User: A methionine lies amid the strands of this site on the ChsH2 C-terminal OB-fold domain-containing protein from Pseudomonadota. How does a 75-residue minibinder sit around it?

Target: MTETDPKTGPDEQFMAFLAQGRFMIQRGTLSGKHVFFPRVVAPGTGEDLEWVEASGIGVVHSTTVVRKRPPEPNFNVALVDLAEGPRMMSRVEGIDPAEVRIGMAVRARIIDGEDGPLVVFVPEATHDEAAAA

Starting binder: GREYSFEEIEREIEQAPLDPFIRINFRMMLREVRSSGPNGVEHTTSSGKVMTFNRIEALALMKYLIDEYEEENQQ

The predicted pose of the binder on its target:
Amino acid sequence: MTETDPKTGPDEQFMAFLAQGRFMIQRGTLSGKHVFFPRVVAPGTGEDLEWVEASGIGVVHSTTVVRKRPPEPNFNVALVDLAEGPRMMSRVEGIDPAEVRIGMAVRARIIDGEDGPLVVFVPEATHDEAAAA
Amino acid sequence: GREYSFEEIEREIEQAPLDPFIRINFRMMLREVRSSGPNGVEHTTSSGKVMTFNRIEALALMKYLIDEYEEENQQ
């Protein structure tokens, strides 16, 4: 319902989607080119954008590991290439940060962070398939 | 040079035209870098090259990542 409020900017719309458990990205209505980060119009062309659900499928492009003193867990930051094309900064969770590999297949998951909902990624190969559930 | 302080990177995170979601991620990363030990940050490039950074060098890495993200979002 609040998704149709004309005063809500695209950043606010994205966060509202996340709060509903939906990872949404934008797509140019003419080009079909996907855009990640919420924008009013497509960069470069100025075409209108429409919201679409992201597949959540991605591939690790690069990774950074911040090492912590045991027993504190290490921290991972990764650039992830979405199947739709855009690259986003996130984290790979559900695996030891040292085991994150370039080219690893990952899938998006929405979690509750301290400052609101976040999109993180988990290894696709180690995730139980939920098709039977 | 190219050395950055934690205050400078924090200011970059808060003032750059970043979406709130990405800004939160950079805040988290900066907090973790602050508590790392010497040579406690590793970055692996898309080609698989591994680079190790001390805490100060990691700030320059963060500046690079912020700029990269801004550039990709300006297209």

Model: The binder's second and third helices cover that residue, the target's Met89, and nearby hydrophobic side chains, while its first strand pairs with the target's Thr63 and Val65. All structures here are computed, and every verdict on binding is a prediction drawn from them, not a measurement. Each step alters the incumbent, the best design so far.

User: The binder's His43, in that strand, hydrogen-bonds to the target's Thr64 and Thr63 backbone. What does H43Q do?

Model: Predicted affinity is lower, and no reliable pose emerges. Glutamine can also hydrogen-bond, but may not reproduce the ring's geometry.

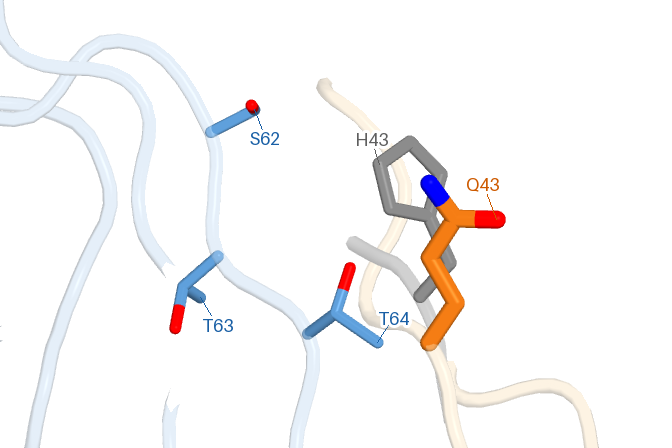
H43Q is shown with the old side chain gray, the new one orange, and the target's Ser62, Thr63 and Thr64 blue. Only one of the repeated predictions is pictured each time, with dashes for its possible hydrogen bonds; some don't hold up in repeat predictions, and the text doesn't count them.

User: Next door, Glu42 pairs with the target's Val65 backbone and forms a salt bridge with its Arg67. What about E42G?

Model: It lowers predicted affinity. The binder's placement is uncertain, but glycine removes the charge and probably loosens the strand.

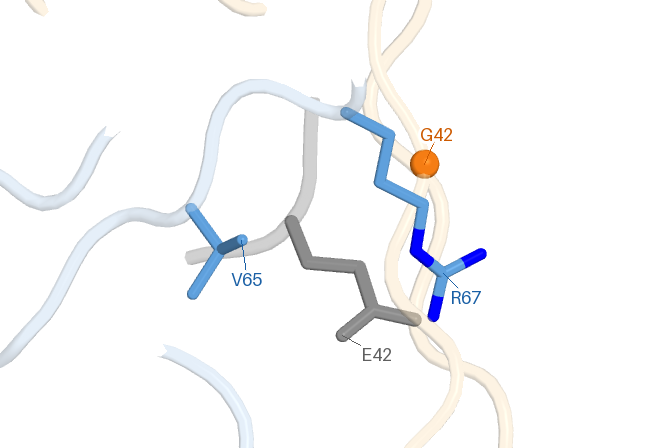
E42G is laid onto the earlier design's pose, beside the target's Val65 and Arg67.

User: In the second helix, Phe21 touches the target's Phe14, Phe36, Met88, Leu118 and Val119. How does F21Q fare?

Model: Predicted affinity is much higher, making this the incumbent. Gln21 still touches the target's Leu118 and Val119 and hydrogen-bonds to the latter's backbone. A slimmer side chain that satisfies a backbone polar group may suit this otherwise greasy spot.

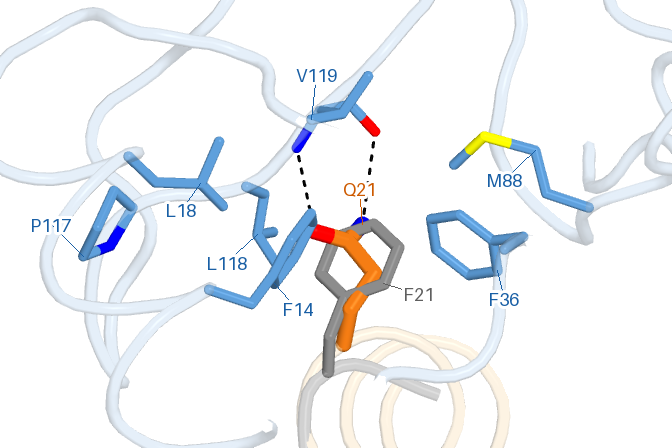
F21Q appears among the target's Phe14, Phe36, Met88, Leu118 and Val119.

User: What if H43K replaces the histidine bonded to the target's Thr63 and Thr64?

Model: Predicted affinity drops. Lys43 only grazes them, and the binder's Ser46 leaves the target's His61. The lost hydrogen bonds are the likely cost.

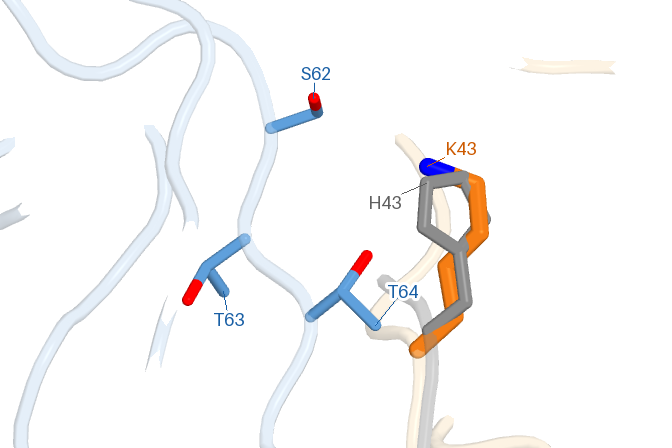
H43K is drawn with the target's Ser62, Thr63 and Thr64.

User: Glu32, in the second helix, rests against the target's Val66 and Phe75 and forms a salt bridge with its Lys68. And E32Y?

Model: That gives lower predicted affinity. Tyr32 touches all three and makes a backbone hydrogen bond with the lysine, which apparently cannot replace the charge pair.

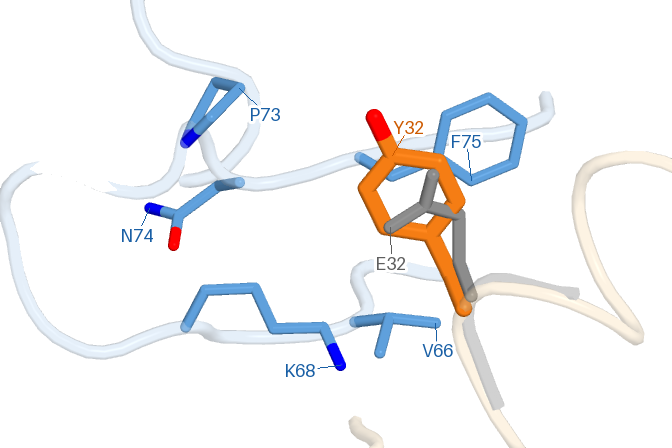
E32Y is shown near the target's Val66, Lys68 and Phe75.

User: The binder's helical Met28 touches the target's Phe75 and Arg91, and loop residue Gly40 pairs with the target's Arg67 backbone. What do M28Y and G40W do together?

Model: Predicted affinity is lower. Tyr28 keeps the target's Phe75 and trades Arg91 for Glu114 and a hydrogen bond to Asp115. Trp40 keeps its backbone bond and adds packing. These contacts don't explain the decline.

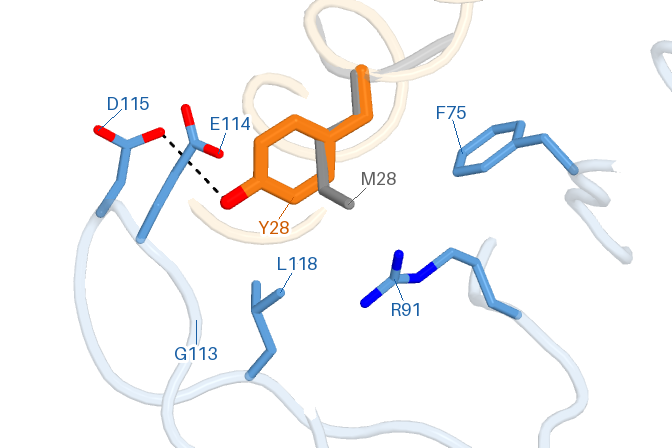
M28Y appears with the target's Phe75, Arg91, Glu114 and Asp115.

User: In the second helix, Gln21 bonds to the target's Val119 backbone, and Ser35 to the target's Lys68. How about Q21Y with S35Q?

Model: Predicted affinity falls sharply. Both bonds survive, but the binder's Asn25 loses its bond to the target's Met89 backbone. The bulky ring may displace its neighbors, though either change could be responsible.

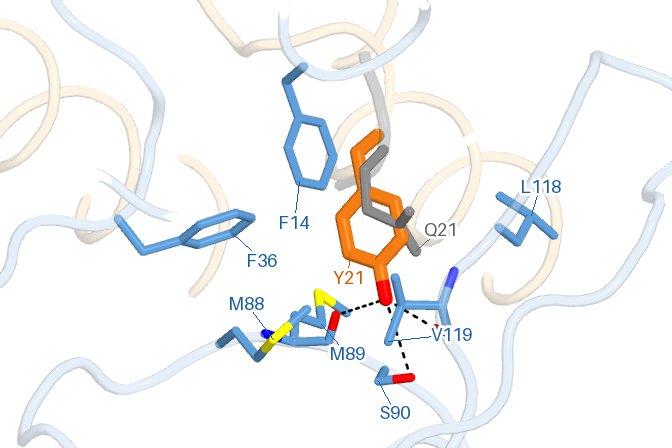
Q21Y is drawn among the target's Met89, Leu118 and Val119.

User: What happens when E32I replaces the glutamate paired with the target's Lys68?

Model: Predicted affinity is far lower, with no dependable pose. Isoleucine lacks the charge, and its branching near the backbone may strain the helix.

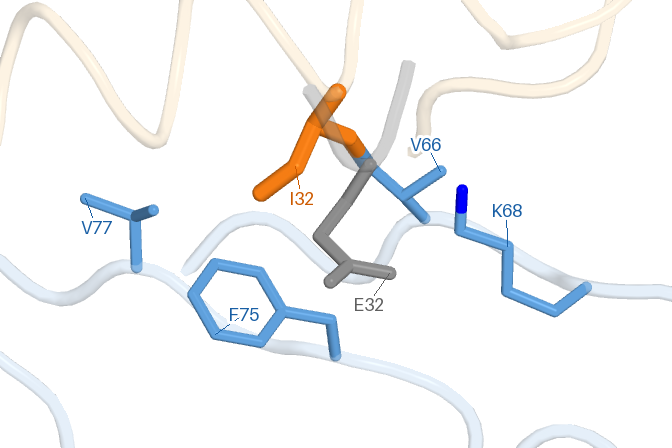
E32I is shown with the target's Val66, Lys68, Phe75 and Val77.

User: And E32L, at that same salt bridge?

Model: Again predicted affinity is much lower, and the placement is unresolved. Leucine suits helices, so the missing charge looks like the common cause.

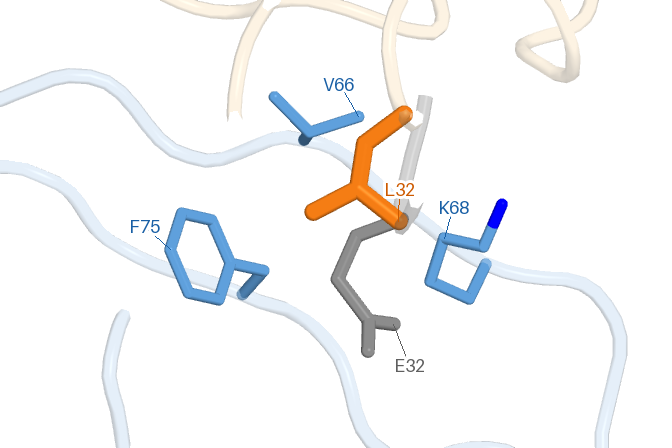
E32L appears beside the target's Val66, Lys68 and Phe75.

User: His43 bonds to the target's two threonines, while Thr52, in the binder's second strand, just brushes the target's Arg67. What of H43N plus T52W?

Model: The pair lowers predicted affinity greatly. No trustworthy pose is available. Asparagine may be too short for histidine's bonds, but the tryptophan's share is unknown.

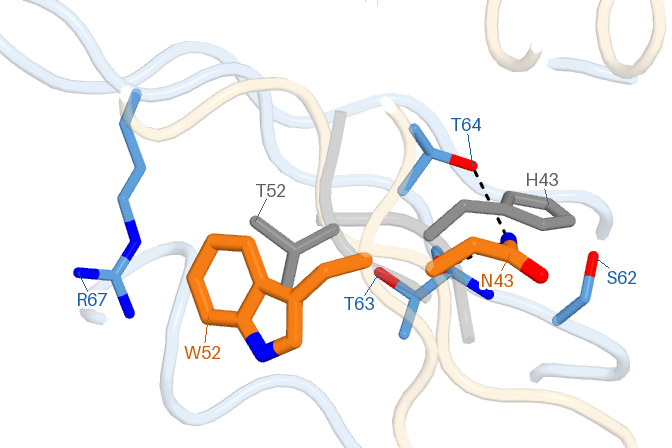
H43N and T52W are drawn with the target's Ser62, Thr63, Thr64 and Arg67.

User: E32W and E42D alter the glutamates paired with the target's Lys68 and Arg67. What follows?

Model: Far lower predicted affinity, without a settled pose. Tryptophan cannot form one salt bridge, and the shorter aspartate may weaken the other.

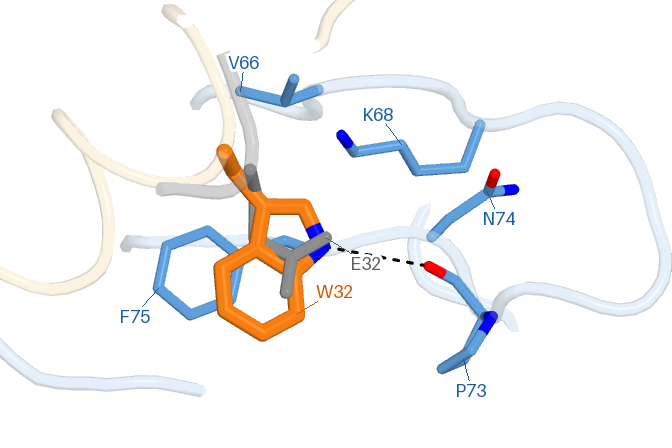
E32W is shown near the target's Val66, Lys68 and Phe75.

User: The binder's Asn25 touches the target's Met89 and bonds to its backbone, and the binder's Glu72, in the third helix, pairs with the target's Arg87. What about N25M with E72F?

Model: Predicted affinity is higher, and both join the incumbent. Met25 spreads over the target's Val77, Met89, Ser90 and Arg91, while Phe72 lies against its Arg87. The binder's Gln21 takes up a bond to the Met89 backbone. Broader nonpolar packing plausibly helps, though neither change is tested alone.

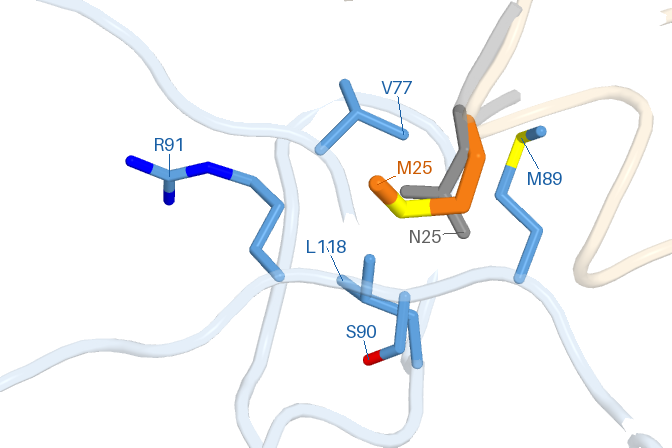
N25M appears with the target's Val77, Met89, Ser90 and Arg91.

User: In the first strand, Thr44 pairs with the target's Thr63 backbone and touches its Ile102. How does T44L do?

Model: Predicted affinity is much lower. Leu44 keeps those contacts, but the binder's Gly37 and Asn39 lose the target's Arg67, and its Ser46 loses the target's His61. The strand may shift, disturbing the loops at both ends.

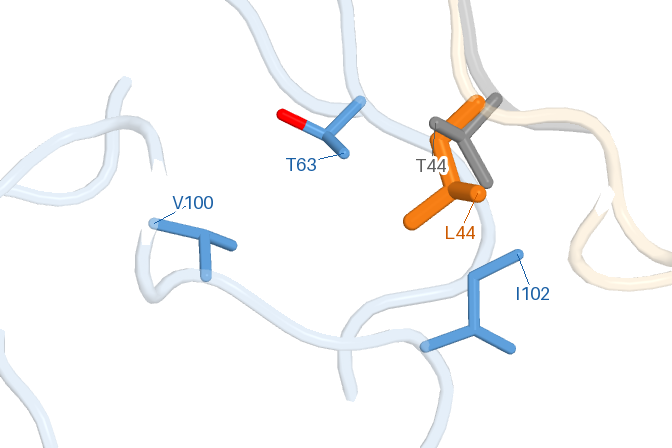
T44L is drawn beside the target's Thr63, Val100 and Ile102.

User: The neighboring Thr45 only skims the target's His61, Ser62 and Ile102, and the third helix's Glu70 has no lasting target contact. What do T45F and E70I bring?

Model: Higher predicted affinity, so both are kept. Neither new side chain engages the target appreciably, and although the binder's Leu65 gains the target's Met89, other contacts vanish. The cause is unclear.

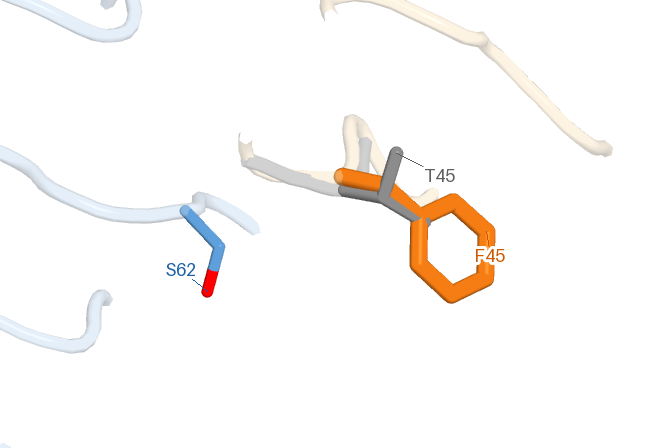
T45F is shown with the target's Ser62.

User: Ile22, in the second helix, now touches the target's Met88 and Met89. What does I22G do?

Model: Predicted affinity rises, giving a new incumbent. Gly22 hardly reaches the target, but the binder's Tyr69 gains the target's Leu79 and a bond to its Met89 backbone, and the binder's Pro20 meets the target's Pro38. Removing bulk may let the helices settle closer.

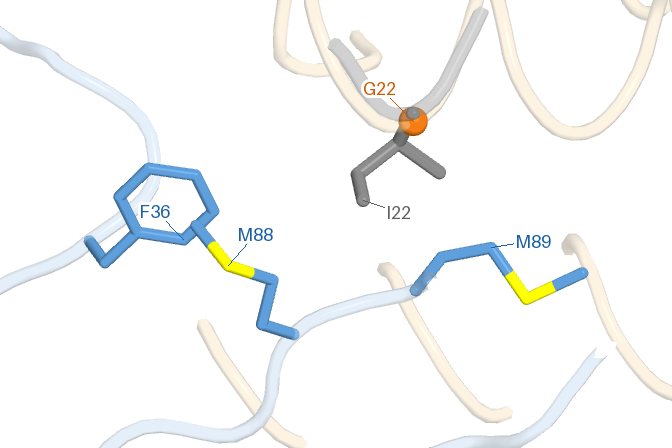
I22G appears near the target's Phe36, Met88 and Met89.

User: The binder's loop residue Asp19 touches the target's Phe36 and Phe37, and its helical Met29 the target's Thr64 and Val77. And D19S with M29W?

Model: Predicted affinity is lower. Both keep their partners, but the binder's Asn39, Ile70 and Asn73 lose contacts. Tryptophan might wedge the surfaces apart, though serine could contribute.

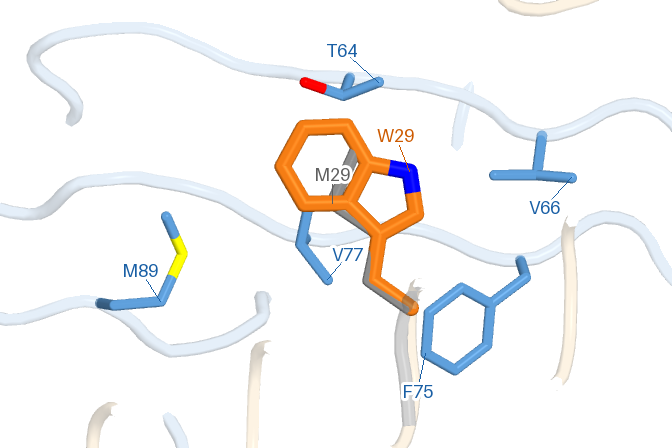
M29W is drawn among the target's Thr64, Val66, Phe75, Val77 and Met89.

User: Back at the binder's Thr44, against the target's Thr63 and Ile102, what about T44R?

Model: Predicted affinity is essentially unchanged, so threonine stays. Arg44 keeps the pairing and packing but approaches the target's like-charged Arg101. Size alone therefore seems not to explain leucine's result.

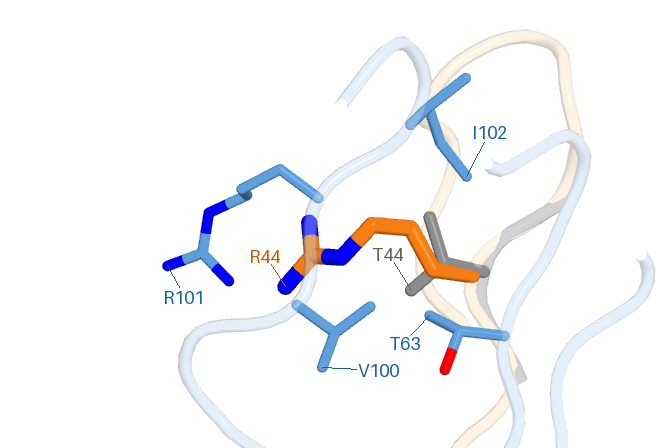
T44R is shown with the target's Thr63, Arg101 and Ile102.

User: M28I and S46A change residues resting on the target's Phe75 and His61, respectively. What results?

Model: Predicted affinity holds about level, and the incumbent stands. Both contacts persist, suggesting that modest packing suffices there.

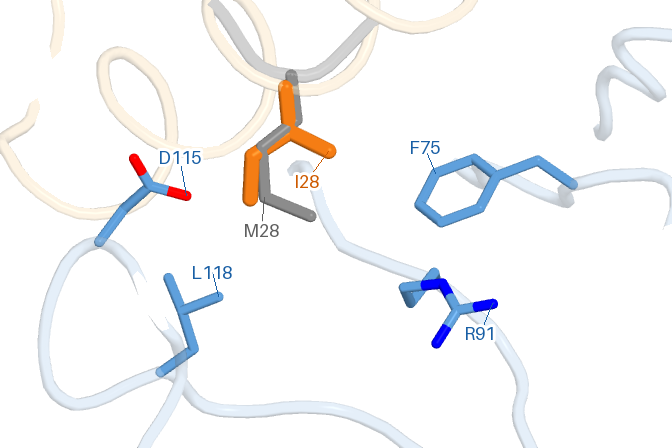
M28I appears beside the target's Phe75, Arg91, Asp115 and Leu118.

User: The binder's loop residue Leu18 grazes the target's Asp11 and Phe37, and its Glu32 still pairs with the target's Lys68, near the target's own Glu72. How do L18N and E32W fare?

Model: They lower predicted affinity. Asn18 hydrogen-bonds to the target's Asp11, and Trp32 covers the target's Val66, Phe75 and Val77. The lost salt bridge probably outweighs this, consistent with the other changes at position 32.

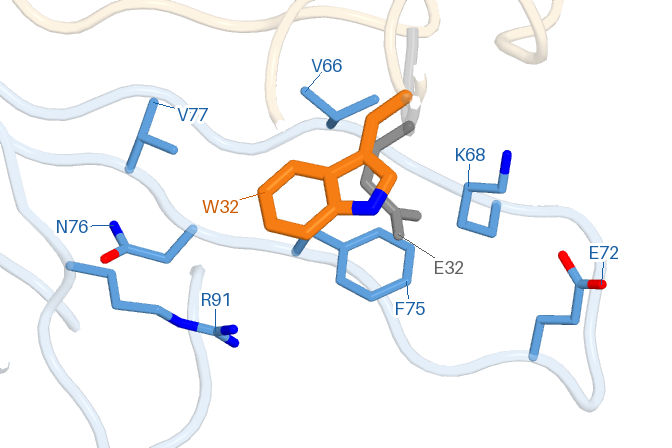
E32W is drawn with the target's Val66, Lys68, Phe75 and Val77.

User: Which design ranks best overall?

Model: The one carrying F21Q, I22G, N25M, T45F, E70I and E72F, with far higher predicted affinity than the start: GREYSFEEIEREIEQAPLDPQGRIMFRMMLREVRSSGPNGVEHTFSSGKVMTFNRIEALALMKYLIDEYIEFNQQ

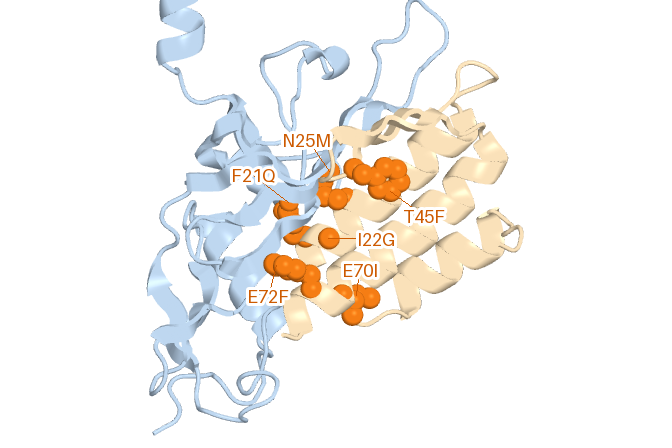
The final complex shows the target in pale blue and the binder in pale orange, with side chains that differ from the start as orange spheres.

User: What does this target want from a binder?

Model: The predictions favor a strand paired with the target's Thr63 and Val65, with histidine at binder position 43 for hydrogen bonds and glutamates at 32 and 42 facing the target's Lys68 and Arg67.

Around the target's Met89, they favor a slim polar glutamine at binder position 21 to reach backbone groups, minimal bulk at 22, and packing from the binder's Met25, Phe26, Met29 and Tyr69. Support for its Met25, Phe45, Ile70 and Phe72 comes only from paired changes, while positions 28 and 46 show some tolerance.

They disfavor giving up either salt bridge, replacing the binder's His43, putting leucine at 44 or an aromatic ring at 21, and, less certainly, adding large rings at 28, 29 or 40.